# Fitting a helical minibinder to Cas6

The site on this Cas6, a CRISPR-associated endoribonuclease from Selenomonadaceae, is largely aromatic and aliphatic, with polar groups scattered among the greasy ones. A binder must cover that surface without crowding it or stranding polar atoms away from water.

Target sequence: MADTAFTAEQAPHGAELTCLTPTSFKRDGRYAIFPESRLIVQSLLQRWNAFCPEIPLEEEDLASKLADHAPIVRYDLHTASFSLERQRITGFRGRFALHFGGTDSMRRILALLASFAPFAGIGIKTALGMGAVTSALQYRTSSIGE

Starting binder, 88 residues: RSPALRRLFRELRKLLRAVLGGSIDVEALEEFAELLLANADELDDEEARAILAPFFALAMAVFGPDGRDLVREYQRRFERRRRRRRRR

Structure prediction before any mutation:
């Protein structure tokens, strides 16, 4: 009996990300002050493929497919600014939670990317200190009663 | 890149495929972690980061809180081996 055995059938149902430093994305020439699933997933996929080119996650429209199954379902965020040389970039800090839907494979890829986020950061200027995050995967618990 | 790093990525790719296919257990993860330890002194700092980050992300994604404890233990052992075997 393996009390500590853990199998892939226990794929997480979501993740909570905490942005420890100001986080932003550049979209249409403007800095985003809100997270969006598409921006987050695209950032993480690009970072994964750049960081680990030996084990890429590449598929047509993968970012869009994953983002469609990873809506933000909760947030507690504030605007936050990051000073960079002669400019200030306004973004966000705080927490937000993604729910993972779709197939088991999609959920596992999303969980992988969420768990990768602390190593890679998300968004712009991560080498300069923006977009530092922590991540906590979330698993469903059994309902008792109703 | 070093032959050790290439071996490690080959094995990590197998783990990734198993995870995406929905079937992996702790033993497979631990076997890879032991391979990491066995090759620790053959990796420079950049190579070590290149293999540790995706491995730790994979372990945490599959095993949740139990995987976090496993990952932290192997990370500490890996770092100790690299510090002890480095020469200035």
């Amino acid at each position: 009996m393996a009390d500590t055995a853990f199998t892939a059938e226990q794929a997480p149902h979501g993740a909570e990300l905490t942005c420890l430093t100001p986080t932003s994305f550049k979209r249409d020439g403007r800095y985003a002050i809100f997270p969006e699933s598409r921006l987050i997933v695209q950032s993480l996929l690009q970072r994964w493929n750049a960081f680990c080119p030996e084990i890429p996650l590449e598929e047509e429209d993968l970012a869009s497919k994953l983002a469609d199954h990873a809506p933000i379902v909760r947030y507690d965020l504030h605007t936050a600014s990051f000073s960079l040389e002669r400019q200030r970039i306004t973004g966000f800090r705080g927490r937000f939670a993604l729910h993972f839907g779709g197939t088991d494979s999609m959920r596992r890829i999303l969980a992988l990317l969420a768990s990768f986020a602390p190593f890679a950061g998300i968004g712009i200027k991560t080498a300069l200190g923006m977009g530092a995050v922590t991540s906590a995967l979330q698993y469903r618990t059994s309902s008792i009663g109703e | 890149r070093s032959p050790a790093l290439r071996r490690l990525f080959r094995e990590l790719r197998k783990l990734l495929r198993a995870v995406l296919g929905g079937s992996i257990d702790v033993e497979a993860l631990e076997e890879f972690a032991e391979l990491l330890l066995a090759n620790a002194d053959e990796l420079d700092d950049e190579e070590a980061r290149a293999i540790l980050a995706p491995f730790f992300a994979l372990a945490m994604a599959v095993f949740g809180p139990d995987g976090r404890d496993l990952v932290r233990e192997y990370q500490r052992r890996f770092e100790r081996r690299r510090r002890r075997r480095r020469r200035r």

Every structure and outcome here is a computed prediction, not a laboratory measurement. Each round changes the binder and is compared with the working design, the best one so far.

## Round 1

Q: With Ala57 to Thr, in helix 3, how would the binder fare?

A: Likely worse. Alanine rests against the target's Ser115 and Phe116, whereas threonine meets Trp48 and Leu112. Binder Phe9, Ala53 and Ala61 each lose a contact, suggesting that the branched side chain disturbs a close fit.

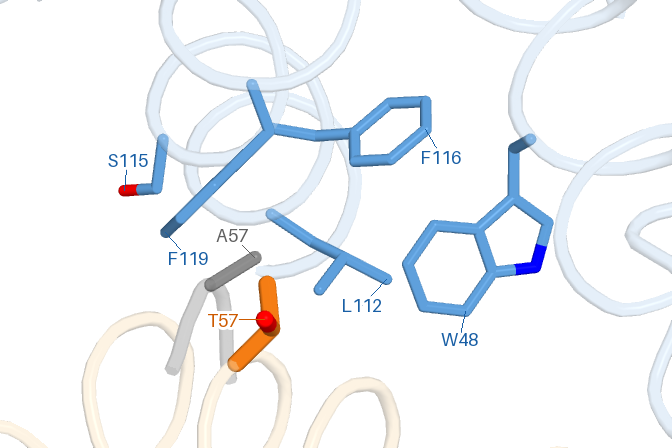
Ala57 to Thr near Trp48, Leu112, Ser115 and Phe116, with the old side chain gray, the new one orange and target residues blue. Throughout, dashed lines are the polar contacts of just the one model drawn; the text goes by what most predictions agree on, which may be fewer bonds.

## Round 2

Q: Do Leu16 to Phe, Ala57 to Arg and Ala61 to Lys weaken predicted binding?

A: Yes, greatly, and no reliable pose emerges. Leu16 only grazed the target, but the alanines lay against its Ser115, Phe116 and Ala111. Long, charged replacements may not fit there, though the three changes cannot be separated.

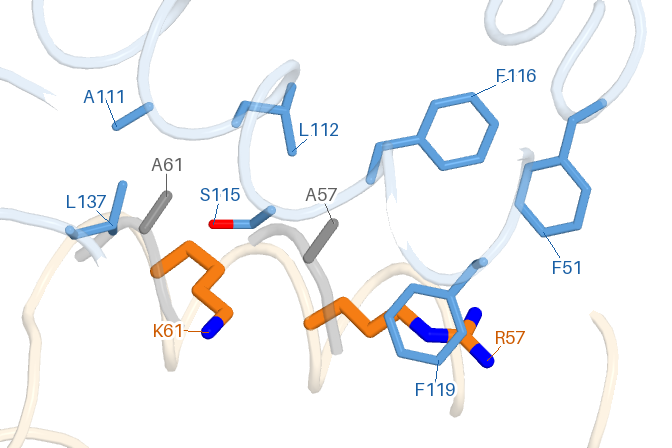
Ala57 to Arg and Ala61 to Lys near target Ala111, Ser115 and Phe116.

## Round 3

Q: Phe9 to Val, Arg49 to Asp and Ala57 to Val: stronger, weaker or no change?

A: Much weaker, by prediction, with no trustworthy placement. The set removes a ring that lay on target Glu54 and Ile55, reverses a charge near Phe51 and adds branching beside Phe116. Any of these could contribute.

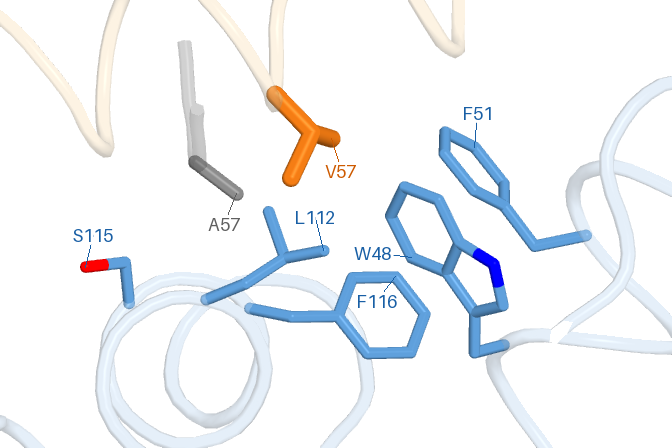
Ala57 to Val near target Trp48, Ser115 and Phe116.

## Round 4

Q: Would Arg1 to Lys, Phe9 to Trp, Leu20 to Ile and Asp44 to Ser leave binding unaffected?

A: No, predicted binding rises, and this becomes the working design. In helix 1, Trp9 covers target Glu54 and Ile55 as phenylalanine did. Ile20 retains contact with target Ile109 and adds a backbone hydrogen bond to Ser105. Lys1 and Ser44 make no lasting contact. The credit belongs to the group.

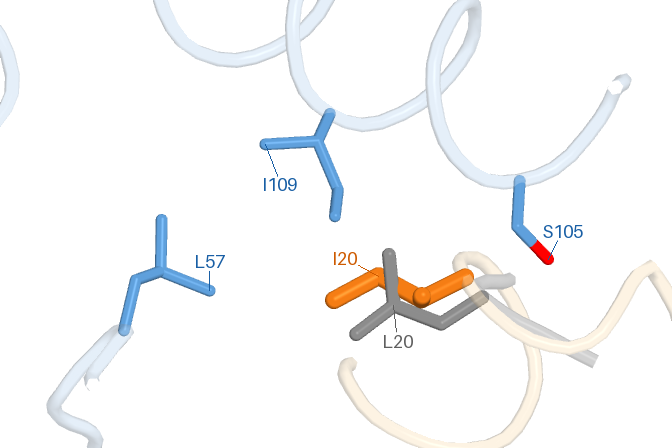
Leu20 to Ile near target Leu57, Ser105 and Ile109.

## Round 5

Q: How would a binder carrying Ile20 to Phe compare?

A: Likely worse. The ring keeps the target's Ser105 and Ile109 and also reaches its Leu57 and Leu112, but binder Pro54 loses target Ile55. The extra bulk may cost a good fit elsewhere.

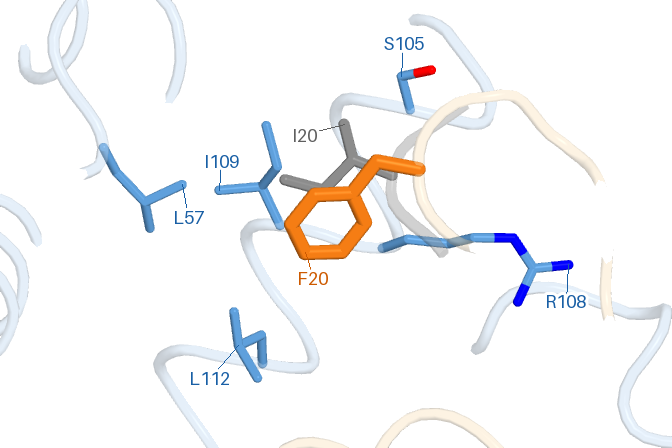
Ile20 to Phe near target Leu57, Ile109 and Leu112.

## Round 6

Q: Does Pro54 to Asp make for a weaker binder?

A: Yes, far weaker in the prediction, which finds no dependable pose. This helix 3 proline nestles against target Trp48, Cys52 and Ile55. A carboxylate there would probably shed water without finding a compensating partner.

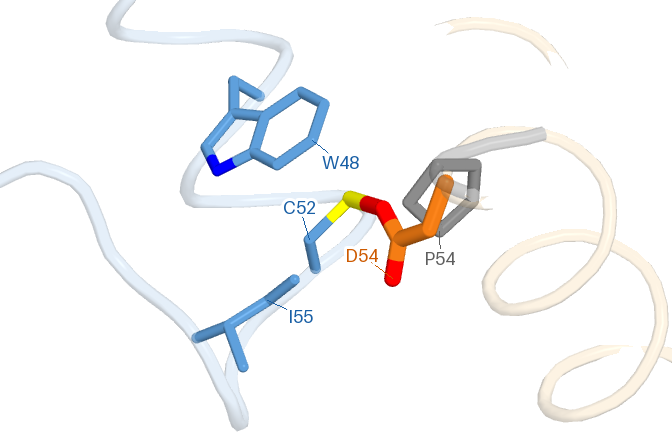
Pro54 to Asp near target Trp48, Cys52 and Ile55.

## Round 7

Q: Where does Ala61 to Lys fall on its own: stronger, weaker or unchanged?

A: Much weaker, as modelled, with no convincing pose. Ala61 touches target Ala111 and Leu112 while its backbone hydrogen-bonds to Tyr139. Lysine is probably too long and polar for that space, and could alone account for round 2.

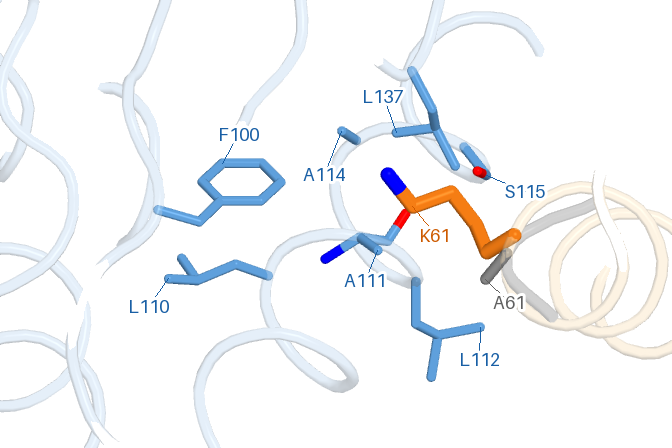
Ala61 to Lys, overlaid on the earlier design's pose, near target Ala111 and Leu112.

## Round 8

Q: Is binding indifferent to Ala53 to Arg, Ala57 to Lys and Gly64 to Asp?

A: No, predicted binding drops sharply, and the pose becomes uncertain. The alanines faced target Phe119, Ser115 and Phe116, and the loop glycine's backbone bonded to Tyr139. Bulk and charge plausibly disrupt this face, but no single culprit is isolated.

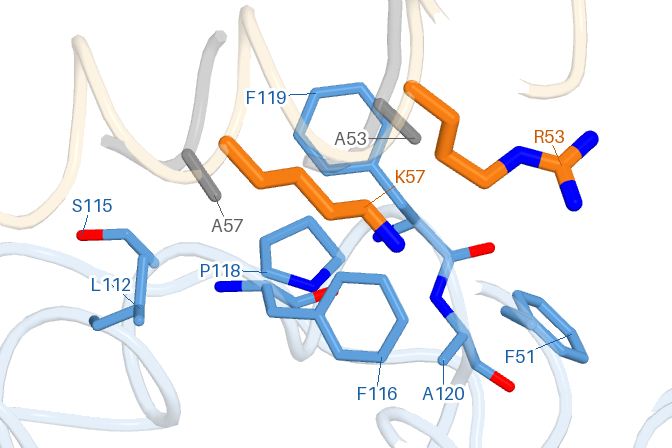
Ala57 to Lys and Ala53 to Arg, overlaid on the earlier design's pose, near target Phe116 and Phe119.

## Round 9

Q: Were the binder to carry Val62 to Gly, how would it do?

A: Likely far better, and the change is kept. Valine brushed target Tyr139, and glycine merely brushes Ala8. Binder Met60 and Ile20 gain packing against target Ser115 and Ser105, respectively, while Pro54 loses Ile55 and Gly64 loses its hydrogen bond. Glycine may let the end of helix 3 settle differently, but the contacts do not explain so large a gain.

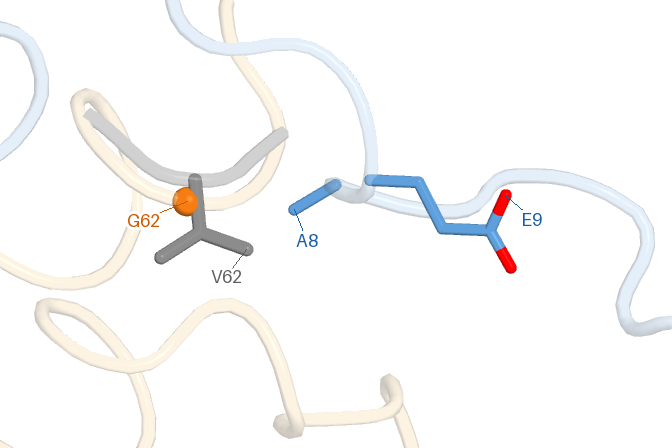
Val62 to Gly near target Ala8 and Glu9.

## Round 10

Q: Does Arg13 to Met, in helix 1, weaken binding?

A: Yes, it is predicted to. Methionine preserves the packing on target Ile55 but loses both the salt bridge to Glu54 and the hydrogen bond to that residue's backbone. Arginine's charged tip appears to matter.

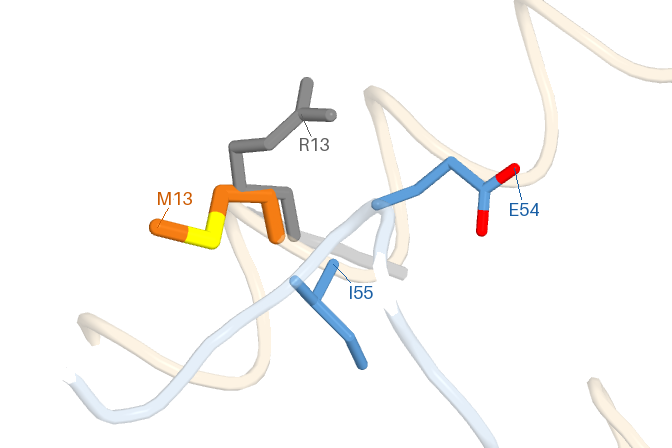
Arg13 to Met near target Glu54 and Ile55.

## Round 11

Q: Ala57 to Gly, Leu58 to Ile and Phe63 to Met: gain, loss or no change?

A: A large predicted loss. Gly57 and Ile58 only skim the target around Leu112, and Met63 gives up the ring's contacts with Phe6 and Thr7. New backbone hydrogen bonds to target Tyr139 and Arg108 apparently cannot offset the combined loss of packing.

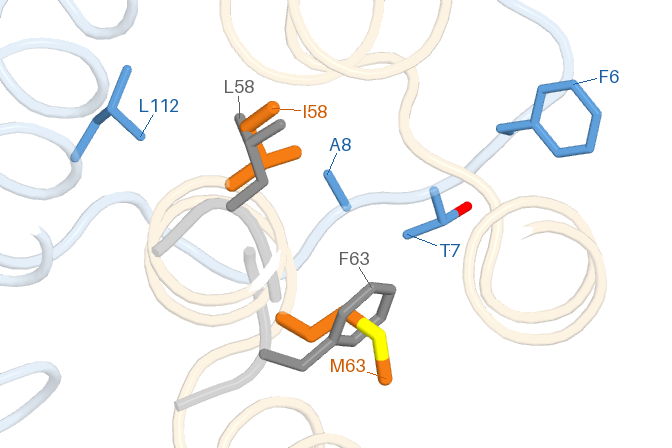
Phe63 to Met and Leu58 to Ile near target Phe6, Thr7 and Leu112.

## Round 12

Q: Would binding stay the same with Pro54 to Ser, Leu58 to Thr and Met60 to Trp?

A: No, it is expected to fall steeply. Ser54 and Thr58 loosen their hold on target Trp48, Phe51, Cys52 and Leu112, while Trp60 keeps methionine's partners, Ser115 and Leu137. The binder shifts and Arg13 loses its salt bridge. Small polar groups seem poor cover here, though tryptophan may share the blame.

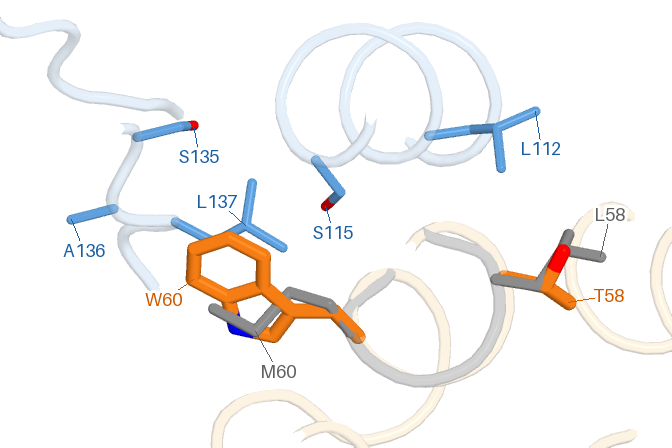
Met60 to Trp and Leu58 to Thr near target Leu112, Ser115 and Leu137.

## Round 13

Q: How would Lys1 to Asn, Leu12 to Gln, Ala53 to Gly and Phe56 to Val fare together?

A: Likely far worse. Asn1 stays out of contact and Gln12 still meets target Ile55, but Gly53 and Val56 largely uncover Phe119. Binder Trp9 also trades target Ile55 for Pro53. Lost nonpolar cover is a plausible cause.

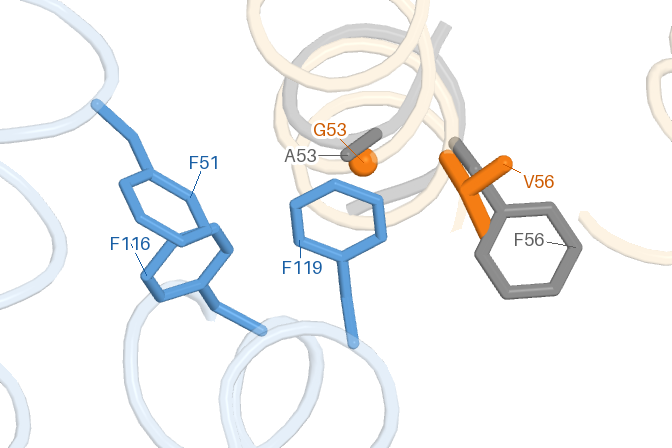
Ala53 to Gly and Phe56 to Val near target Phe51, Phe116 and Phe119.

## Round 14

Q: Do Met60 to Val, Phe63 to Leu and Gln75 to Met weaken the binder's hold?

A: No, they strengthen it in the prediction, and all three are carried forward. Val60 still meets target Ser115 and Leu137, Leu63 has only glancing contacts, and Met75 in helix 4 has no steady ones. Binder Ile20 gains a backbone hydrogen bond to target Arg108, although binder Asp66 approaches the like-charged target Glu9. These mixed effects leave the gain unexplained.

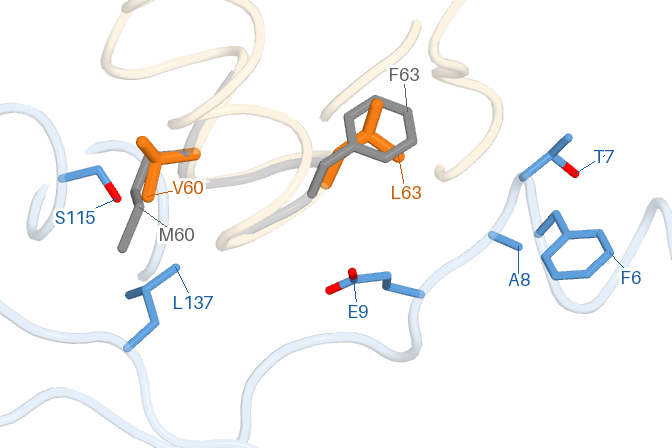
Met60 to Val and Phe63 to Leu near target Thr7, Glu9, Ser115 and Leu137.

## Round 15

Q: Is Ile20 to Gln stronger, weaker or neutral?

A: Weaker, by prediction. Packing on target Ile109 and backbone bonds to Ser105 and Arg108 fade to light touches. Together with round 5, this suggests that the position suits a medium-sized aliphatic side chain.

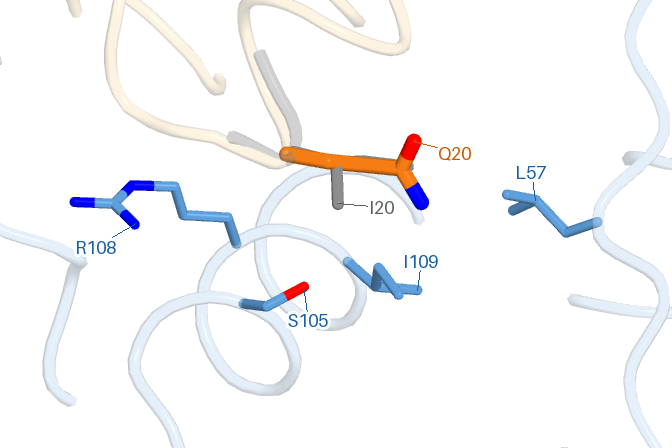
Ile20 to Gln near target Ser105, Arg108 and Ile109.

## Round 16

Q: Would Ala50 to Ser, in helix 3, leave binding unaffected?

A: Yes, essentially, as modelled, so alanine stays. Both residues just graze target Phe51, which probably leaves room for a hydroxyl. Elsewhere, binder Lys1 loses a salt bridge to target Glu54, while binder Asp66 no longer sits close to target Glu9.

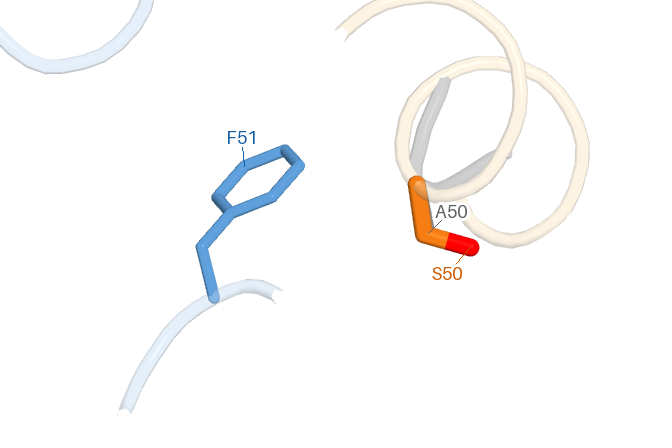
Ala50 to Ser near target Phe51.

## Round 17

Q: How would the binder do with Ala57 to Asp?

A: Likely far worse, with no credible pose. Replacing the methyl group against target Ser115 and Phe116 probably forces both bulk and charge into a tight, mostly nonpolar space.

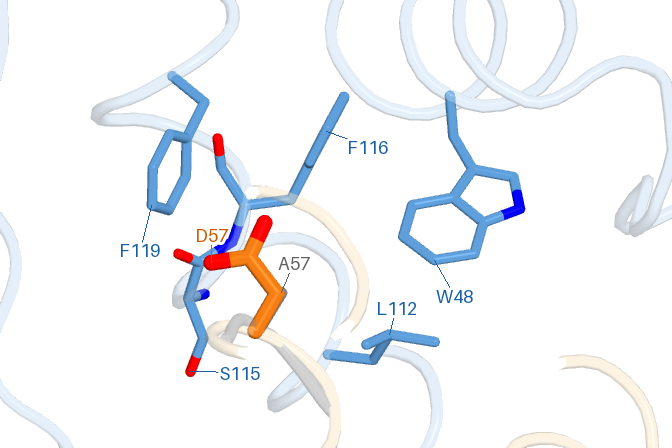
Ala57 to Asp, overlaid on the earlier design's pose, near target Trp48, Ser115 and Phe116.

## Round 18

Q: Does Ala57 to Leu weaken binding?

A: Yes, the predicted loss is large. Leucine adds contacts with target Trp48 and Phe119, but binder Pro54 loses Trp48, Val60 loses Ser115, and Ile20 loses its bond to Arg108. Even a nonpolar side chain seems to wedge the surfaces apart when it outgrows alanine.

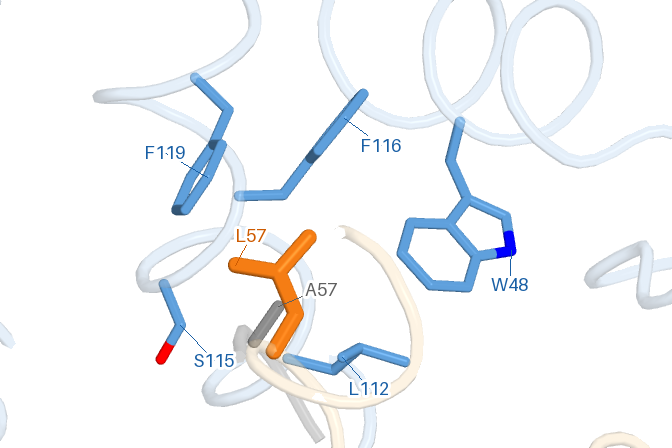
Ala57 to Leu near target Trp48, Phe116 and Phe119.

## What this target wants

The best design overall combines the changes from rounds 4, 9 and 14. Its interface is confidently modelled, and it is predicted to bind far better than the starting binder.

Final sequence: KSPALRRLWRELRKLLRAVIGGSIDVEALEEFAELLLANADELSDEEARAILAPFFALAVAGLGPDGRDLVREYMRRFERRRRRRRRR

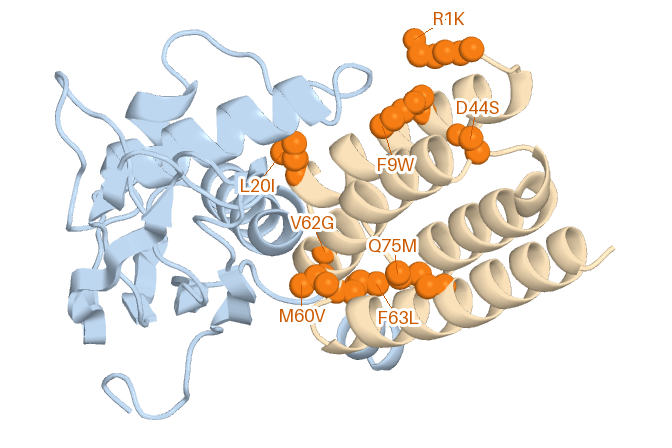
The whole final complex, with the target pale blue, the binder pale orange and side chains that differ from the start as orange spheres.

The predictions favor a close, nonpolar face on binder helix 3: Pro54 against target Trp48, Phe51 and Cys52, Ala57 against Ser115 and Phe116, and Ala61 against Ala111 and Leu112. Glycine is preferred to valine at binder position 62. Binder Ala53, Phe56, Leu58 and Val60 complete the face, though they were tested only in combinations.

On helix 1, the predictions favor Arg13 pairing with target Glu54 and a medium aliphatic residue such as Ile20 against target Ile109. Binder Trp9, Leu12 and Leu16 surround target Ile55.

They argue against anything larger than alanine at binder position 57, charge at 54 or 61, and an aromatic or polar residue at 20. Extra contacts from one side chain appear to be a poor bargain when they unseat its neighbors.